User: Which surface of its target does this nanobody cover? The target is a Bacillus protein, annotated as a sublancin immunity protein SunI-like PH domain-containing protein.

Target sequence: MTVEIMDNEDFIILKWQLSHIEIPKNDILSIKQDDTYAGDPSATVRLGFPYASTDRLLIETRHDKYLVFTNESPKFLRILQTEVK

Starting nanobody: EVQLVESGGGLVEAGGSLRLSCVASGLTLSDYNMAWFRQVPGQEREFVSHIWWKDDITYYADSVKGRFTISRDNAKNAMYLQMNELKPDDTAVYYCAAIPNNVILRKNSDGYDFWGQGTQVTVSS

Backbone model:
Amino acid sequence: MTVEIMDNEDFIILKWQLSHIEIPKNDILSIKQDDTYAGDPSATVRLGFPYASTDRLLIETRHDKYLVFTNESPKFLRILQTEVK
Amino acid sequence: EVQLVESGGGLVEAGGSLRLSCVASGLTLSDYNMAWFRQVPGQEREFVSHIWWKDDITYYADSVKGRFTISRDNAKNAMYLQMNELKPDDTAVYYCAAIPNNVILRKNSDGYDFWGQGTQVTVSS
């Protein structure tokens, strides 16, 4: 029961329960680790559960602020760093 | 007092290379995520590159990817930007900046705590 993260060259894809979210990588403005249990209350989209996760990633885009409860922060970092050929 | 001091700018012909340095005092670079920004007069500061406090994790703006390389030397408390294959569009004042290490990536300039005074890079055609 974790948030799934995938990517292609242009998008980050998040899947949680029935939600399927595609975020253009170019829309991402910042990524920040949130150190609070419940996470930033200003997030417009919240994915995952706090009780089953070690990390809270706040992803700010041009349009929305996503709070992701995850155990996979290193995977998010690697996907953002993936070089485009 | 925290100070970030850039150096290494100058005039270079298109296709040439420059290496910028940012030396910190009053802070330890390994405690911060560091970035390079650049600014042309009349425009907002533009994100260039980012290096994470802990690992070799780096991020580059599309316009410089493959040509610029960010690095750091924690023993010298210094960060560098190697700029190859320079183009006239790279002409700008280049700034180093520091942000707390819980901010993994920040592409806009308004969230950075500390800034250098800038070094001019001019690329002639």
């Amino acid at each position: 029961m974790t948030v799934e993260i995938m990517d292609n060259e242009d998008f980050i894809i998040l899947k949680w329960q029935l939600s399927h979210i595609e975020i253009p990588k170019n829309d991402i403005l910042s990524i920040k680790q949130d150190d609070t249990y419940a996470g930033d209350p200003s997030a417009t989209v919240r994915l995952g559960f706090p009780y089953a996760s070690t990390d809270r990633l706040l992803i700010e885009t041009r349009h929305d602020k996503y709070l992701v409860f995850t155990n996979e922060s290193p995977k998010f970092l690697r996907i953002l760093q993936t070089e485009v050929k | 007092e925290v100070q970030l001091v850039e150096s290494g700018g100058g005039l270079v012909e298109a296709g040439g290379s420059l290496r910028l340095s940012c030396v910190a005092s009053g802070l330890t670079l390994s405690d911060y995520n560091m970035a390079w920004f650049r600014q042309v007069p009349g425009q907002e500061r533009e994100f260039v590159s980012h290096i994470w406090w802990k690992d070799d994790i780096t991020y580059y703006a599309d316009s410089v990817k493959g040509r610029f390389t960010i690095s750091r030397d924690n023993a010298k408390n210094a960060m560098y930007l190697q700029m190859n294959e320079l183009k006239p569009d790279d002409t700008a004042v280049y700034y180093c900046a520091a942000i707390p290490n819980n901010v993994i990536l920040r592409k806009n300039s308004d969230g950075y705590d500390f800034w250098g005074q800038g070094t001019q890079v001019t690329v002639s055609s």

Reply: It covers an exposed strand and a neighboring helix. Nanobody CDR3 pairs backbone to backbone with target L29, I31 and Q33, while CDR2 rests against target L77 and Q81. Numbering is sequential along each chain, not an antibody scheme. All structures, and all verdicts on binding, are computed rather than measured.

User: I'll name mutations in the nanobody and the target residues they touch, comparing each mutant with the working design, the best so far. What does I104→P do? The isoleucine pairs with I31's backbone and lies against I31 and L77.

Reply: The model finds it less likely to bind and cannot place it reliably. Proline has no backbone NH, which probably disrupts the strand pairing.

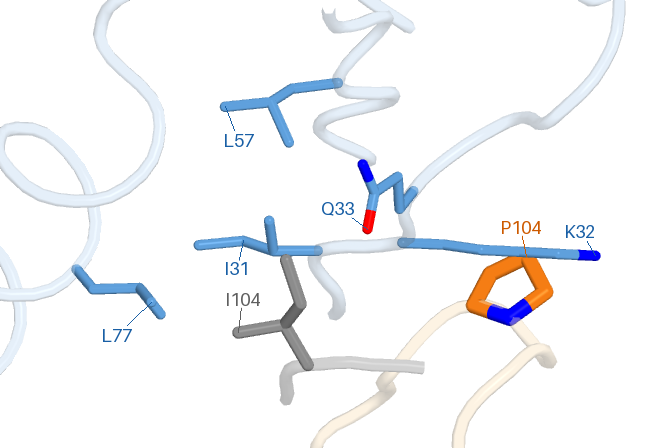
I104→P overlaid on the earlier pose near target I31 and L77, with the old side chain gray, the new one orange and target residues blue. These views use one predicted model apiece and draw its polar contacts as dashes; the text follows the consensus of the predictions, so the two can differ.

User: And L105→E? This leucine touches I31 and also pairs with its backbone.

Reply: Predicted binding becomes less likely, with no dependable pose. A charge is probably costly against nonpolar I31.

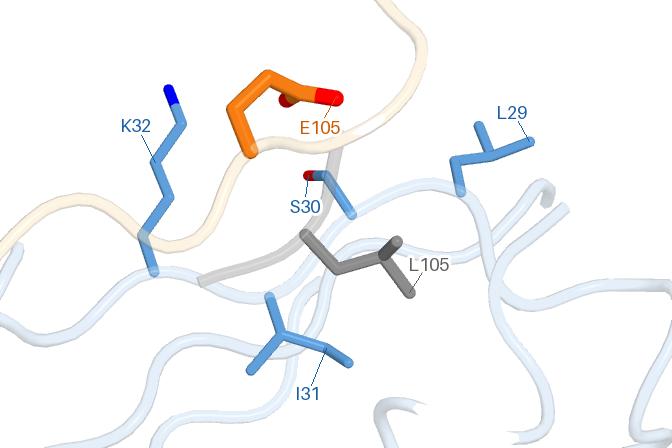
L105→E beside target L29, S30 and I31.

User: What about D55→Y + T58→V in CDR2? D55 has no lasting contact, and T58 grazes Q81.

Reply: This mutant is more likely to bind, by the model, and becomes the working design. Y55 still lacks a steady partner, V58 brushes L80, Q81, T82 and V84, and nanobody I104 gains contact with K32. A less polar CDR2 may suit this surface, but neither mutation can be credited alone.

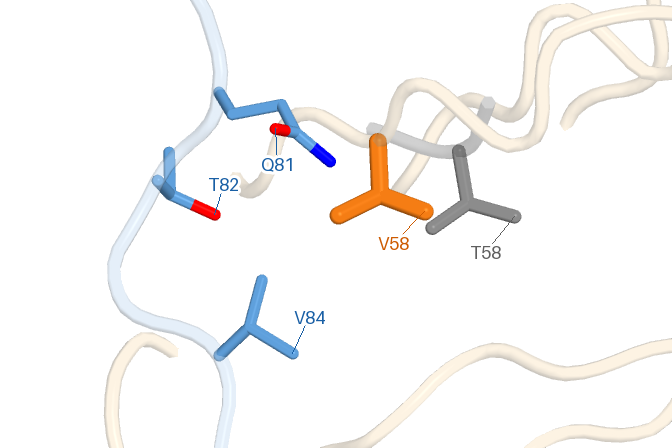
T58→V near target Q81, T82 and V84.

User: How does I57→Y + V58→H fare? I57 rests on L77 and Q81, and V58 makes those light contacts.

Reply: Its computed chance of binding falls. Y57 keeps Q81 but loses L77, and H58 finds no stable partner. Elsewhere, nanobody I104 gains Q33, while K107 loses a hydrogen bond to K25's backbone. Losing the nonpolar L77 contact may be the cost, though the mutations are not separated.

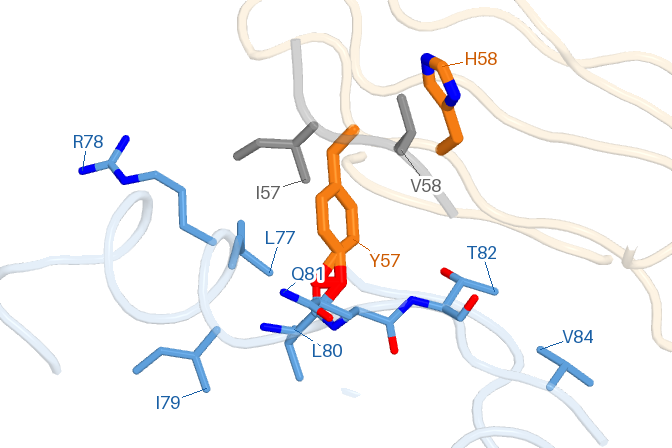
I57→Y + V58→H near target L77, Q81 and T82.

User: Suppose the leucine against I31 is enlarged, with L105→F?

Reply: The predicted likelihood is about the same, so leucine stays. F105 keeps the backbone pairing and spreads over L29, S30, I31 and V84, while nanobody Y55 reaches P74 and Y59 reaches Q81. However, nanobody K107 loses its hold on K25 and I28, so gains and losses may cancel.

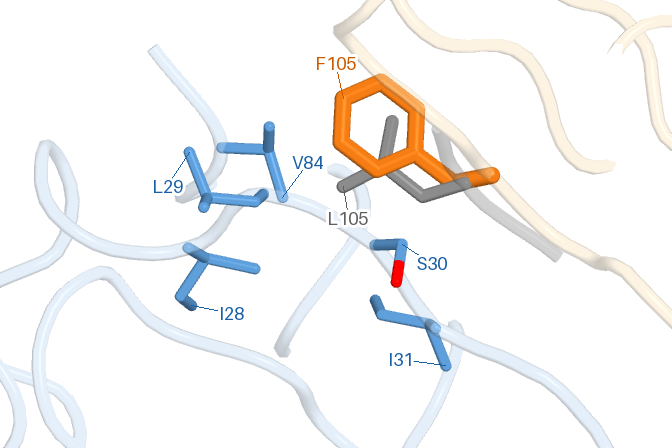
L105→F among target L29, S30, I31 and V84.

User: What happens with Y59→N? The tyrosine hydrogen-bonds to K25's backbone and leans on L80.

Reply: The model rates it less likely to bind. N59 only skims Q81, and nanobody K107 lets go of K25 and I28. Asparagine is probably too short to span the site as tyrosine does.

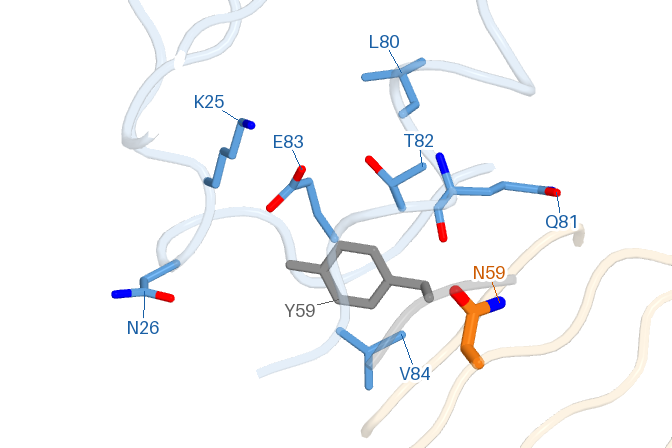
Y59→N near target K25, L80 and Q81.

User: And V58→I + N108→H? V58 brushes the stretch around Q81, and N108 grazes L29.

Reply: Binding is less likely in the prediction. H108 settles against L29, but I58 retains only a faint touch on Q81. These contacts do not clearly explain the decline.

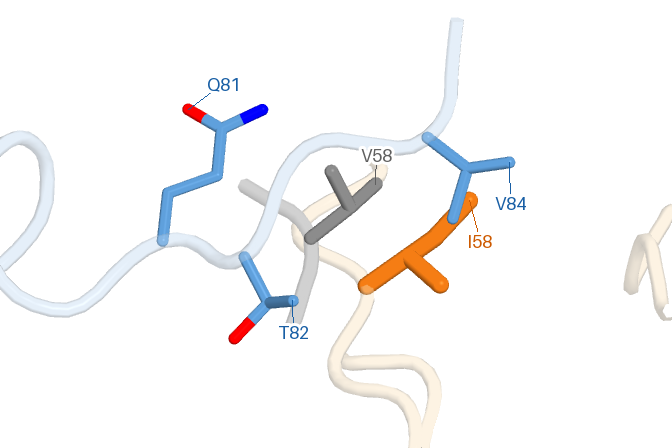
V58→I near target Q81, T82 and V84.

User: What does N102→D do? The asparagine pairs with Q33 through its backbone.

Reply: It lowers the modelled likelihood of binding. The pairing survives, but nanobody I104 loses K32. The added negative charge may unsettle the loop.

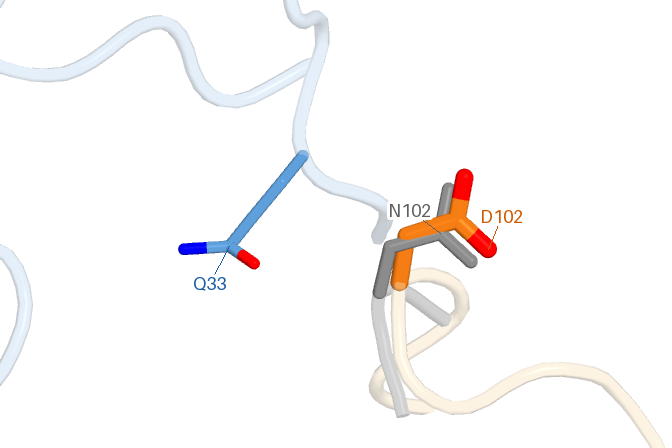
N102→D beside target Q33.

User: How about V58→T + L105→K? V58 lightly touches the Q81 region, and L105 lies against I31.

Reply: The model makes this far less likely to bind and gives no trustworthy pose. Threonine is tolerated at 58 in the starting design, so suspicion falls on lysine, another charge beside I31.

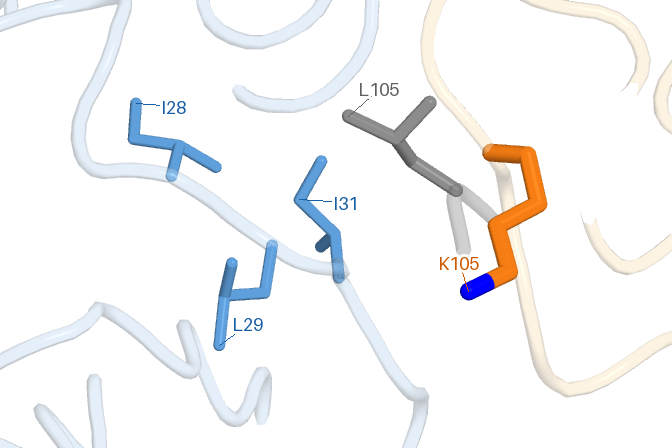
L105→K near target I28, L29 and I31.

User: What about I57→F, at the residue resting on L77 and Q81?

Reply: Binding becomes more likely, by the model, and the mutation is carried forward. F57 keeps both contacts and adds L80, while nanobody I104 gains Q33. The ring probably covers the helix's leucines more fully. The earlier tyrosine differs by a hydroxyl, but comes with a second mutation, which clouds the comparison.

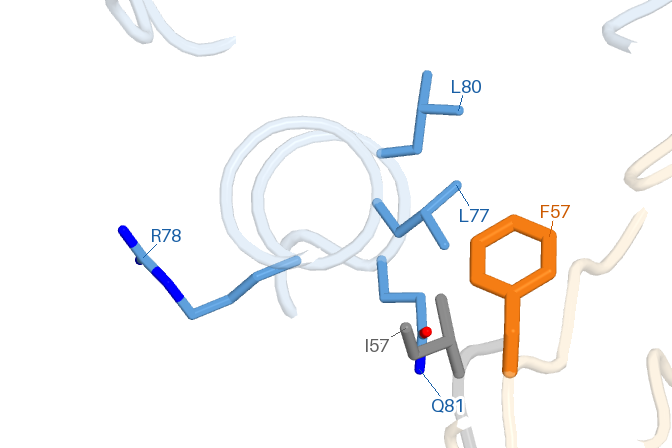
I57→F against target L77, L80 and Q81.

User: And V58→H alone? The valine now only grazes Q81.

Reply: The prediction is essentially unchanged, so valine stays. Histidine makes the same faint contact.

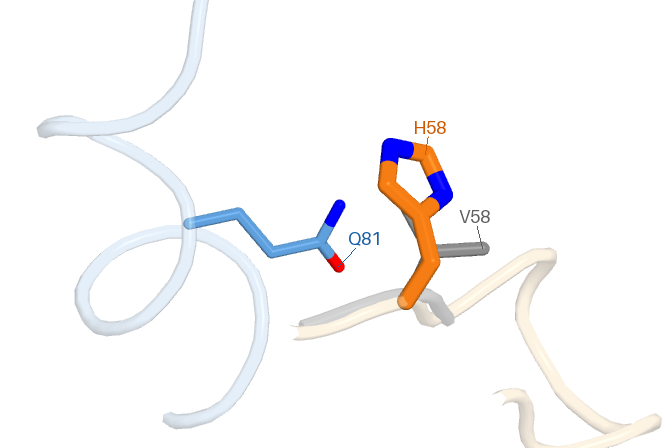
V58→H beside target Q81.

User: What of V58→H + L105→M, replacing that valine and the leucine against I31?

Reply: The pair is predicted to be more likely to bind and becomes the working design. M105 keeps the backbone pairing and lies across L29, S30 and I31. H58's backbone now bonds to Q81 and T82, nanobody Y60's backbone bonds to T82, and Y59 meets Q81. Since histidine alone is neutral, the gain seems to need methionine, perhaps in combination with it. A flexible nonpolar chain may let both loops settle.

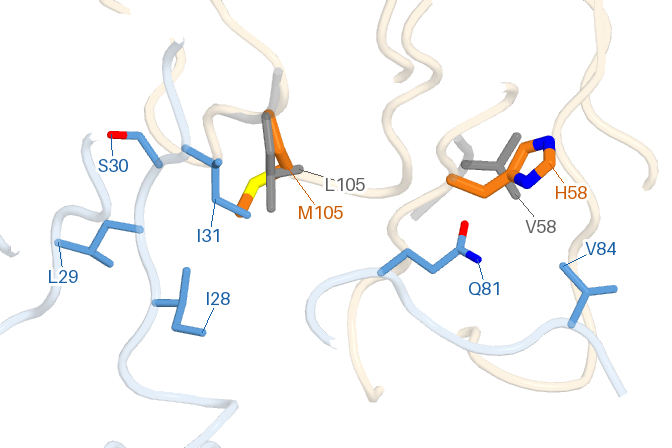
V58→H + L105→M near target L29, S30, I31 and Q81.

User: How does K54→V + I104→E do? K54 skims Q33, while I104 pairs with I31 and contacts I31, K32, Q33 and L77.

Reply: Its modelled chance of binding drops sharply, and no reliable pose emerges. A charge between I31 and L77 is the likelier cause, though it is not isolated.

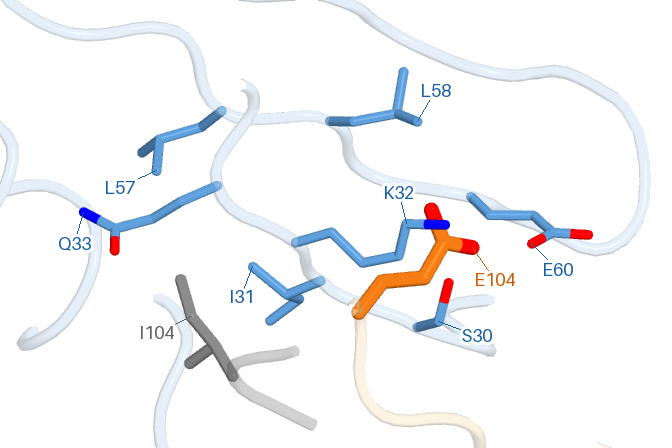
I104→E overlaid on the earlier pose near target I31, K32 and Q33.

User: And V103→Q + M105→H? V103 rests on K32, and M105 covers L29 through I31.

Reply: This one is far less likely to bind, by the model, and its placement is uncertain. Both mutations make the pairing strand more polar, and either could be responsible.

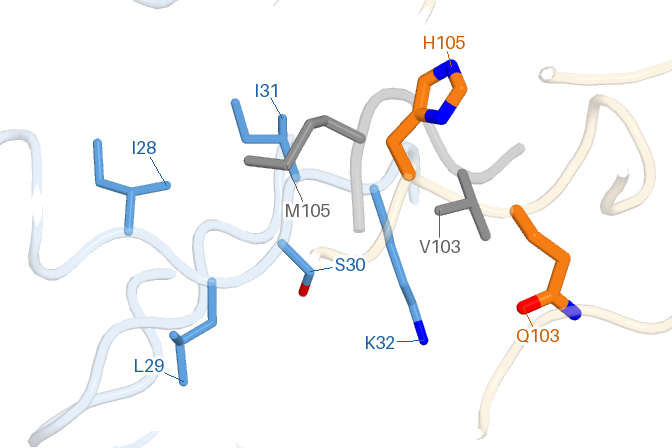
V103→Q + M105→H overlaid on the earlier pose along target L29 to K32.

User: What about V103→G + K107→R? V103 touches K32, and K107 lies against I28 and L29, bonding to both backbones.

Reply: The model puts binding as much less likely and settles on no firm pose. Glycine may loosen the strand, or arginine's broader tip may fit poorly.

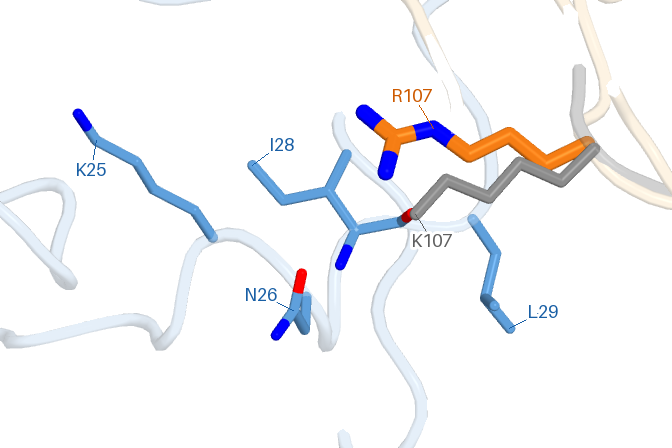
K107→R overlaid on the earlier pose near target K25, I28 and L29.

User: What does F57→S + Y59→N do? F57 covers L77, L80 and Q81, while Y59 bonds to K25's backbone and touches Q81.

Reply: Predicted binding is far less likely, without a credible pose. Y59→N is already unfavorable alone, and removing both rings probably strips away much of the helix contact.

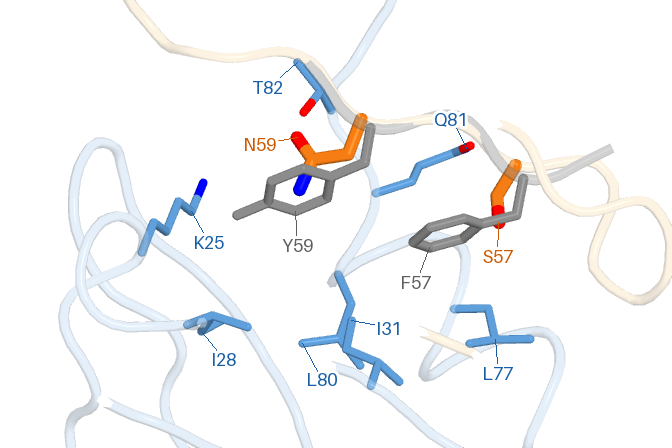
F57→S + Y59→N overlaid on the earlier pose near target K25, L77, L80 and Q81.

User: How about W52→Y + I104→Q? Both residues touch Q33 and L77, and I104 also holds I31 and K32.

Reply: The computed likelihood falls steeply, and the pose is unresolved. A smaller ring and a polar amide may both cover L77 poorly, but their shares are unknown.

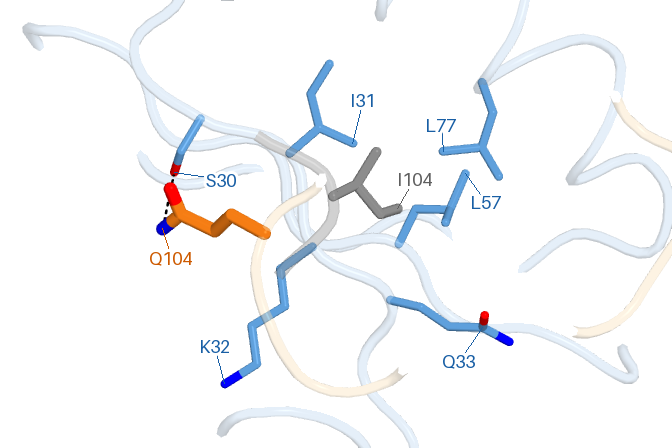
I104→Q near target I31, Q33 and L77.

User: And N33→S in the nanobody's CDR1? That asparagine has no steady target contact.

Reply: The mutant is more likely to bind, according to the model, and becomes the working design. Serine has no steady contact either, so the interface offers no explanation.

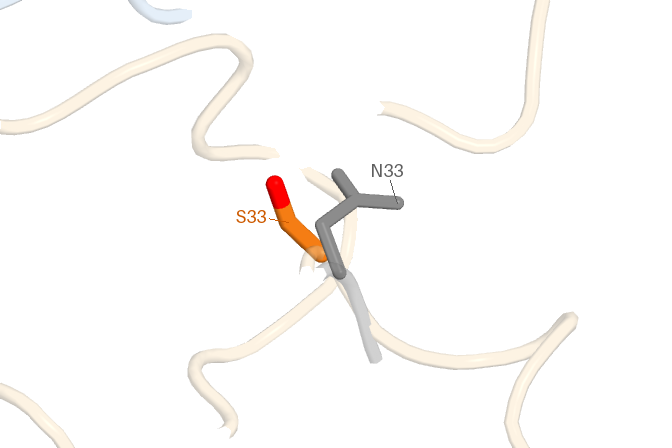
N33→S, with no target residue close enough to be drawn.

User: What happens with F57→V + V103→G? F57 covers L77, L80 and Q81, and V103 rests on K32.

Reply: The model finds it much less likely to bind. The pose shifts: V57 moves to P74 and R78, and G103 only brushes I31 through Q33. Nanobody Y55 picks up target Q33, D55 and S73, but nanobody H58 and Y60 lose their bonds to T82. Shrinking both side chains probably weakens what holds the loops in place.

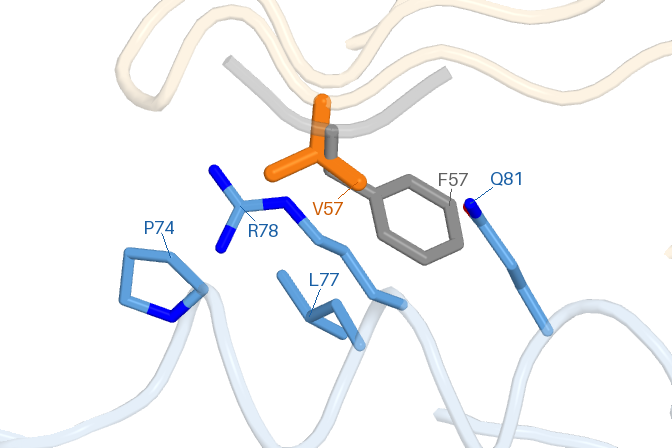
F57→V, with the old binder overlaid on the new pose near target P74, L77, R78 and Q81.

User: Which design is best overall, and what does this target want?

Reply: The best carries N33→S + D55→Y + I57→F + T58→H + L105→M. By the model, it is far more likely to bind than the start, and its interface is confidently placed.

Final nanobody: EVQLVESGGGLVEAGGSLRLSCVASGLTLSDYSMAWFRQVPGQEREFVSHIWWKYDFHYYADSVKGRFTISRDNAKNAMYLQMNELKPDDTAVYYCAAIPNNVIMRKNSDGYDFWGQGTQVTVSS

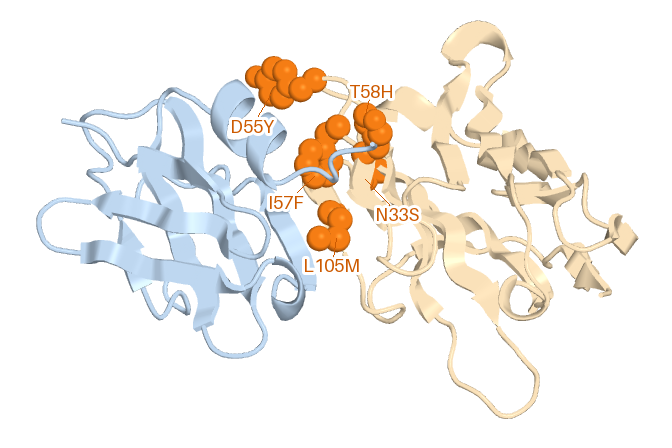
The final complex, with the target pale blue, the nanobody pale orange and side chains that differ from the start as orange spheres.

The predictions favor a CDR3 that pairs with the target's exposed strand through nanobody N102, I104, M105 and K107. Position 104 suits isoleucine, bridging target I31 and L77. Position 105 suits a nonpolar chain against target I31, with methionine in the best design and leucine or phenylalanine tolerated. V103 and K107 are best retained, although they are only changed in pairs.

At the helix, the predictions favor aromatic side chains: nanobody W52, Y55, F57 and Y59 together cover target P74, L77, L80 and Q81. The backbones of nanobody H58 and Y60 add bonds to target T82, and serine is preferred to asparagine at nanobody position 33.

They disfavor proline at nanobody position 104, charged or polar residues at 104 and 105, aspartate at 102, and small replacements at 57, 59 and 103, though several of these warnings rest on double mutants.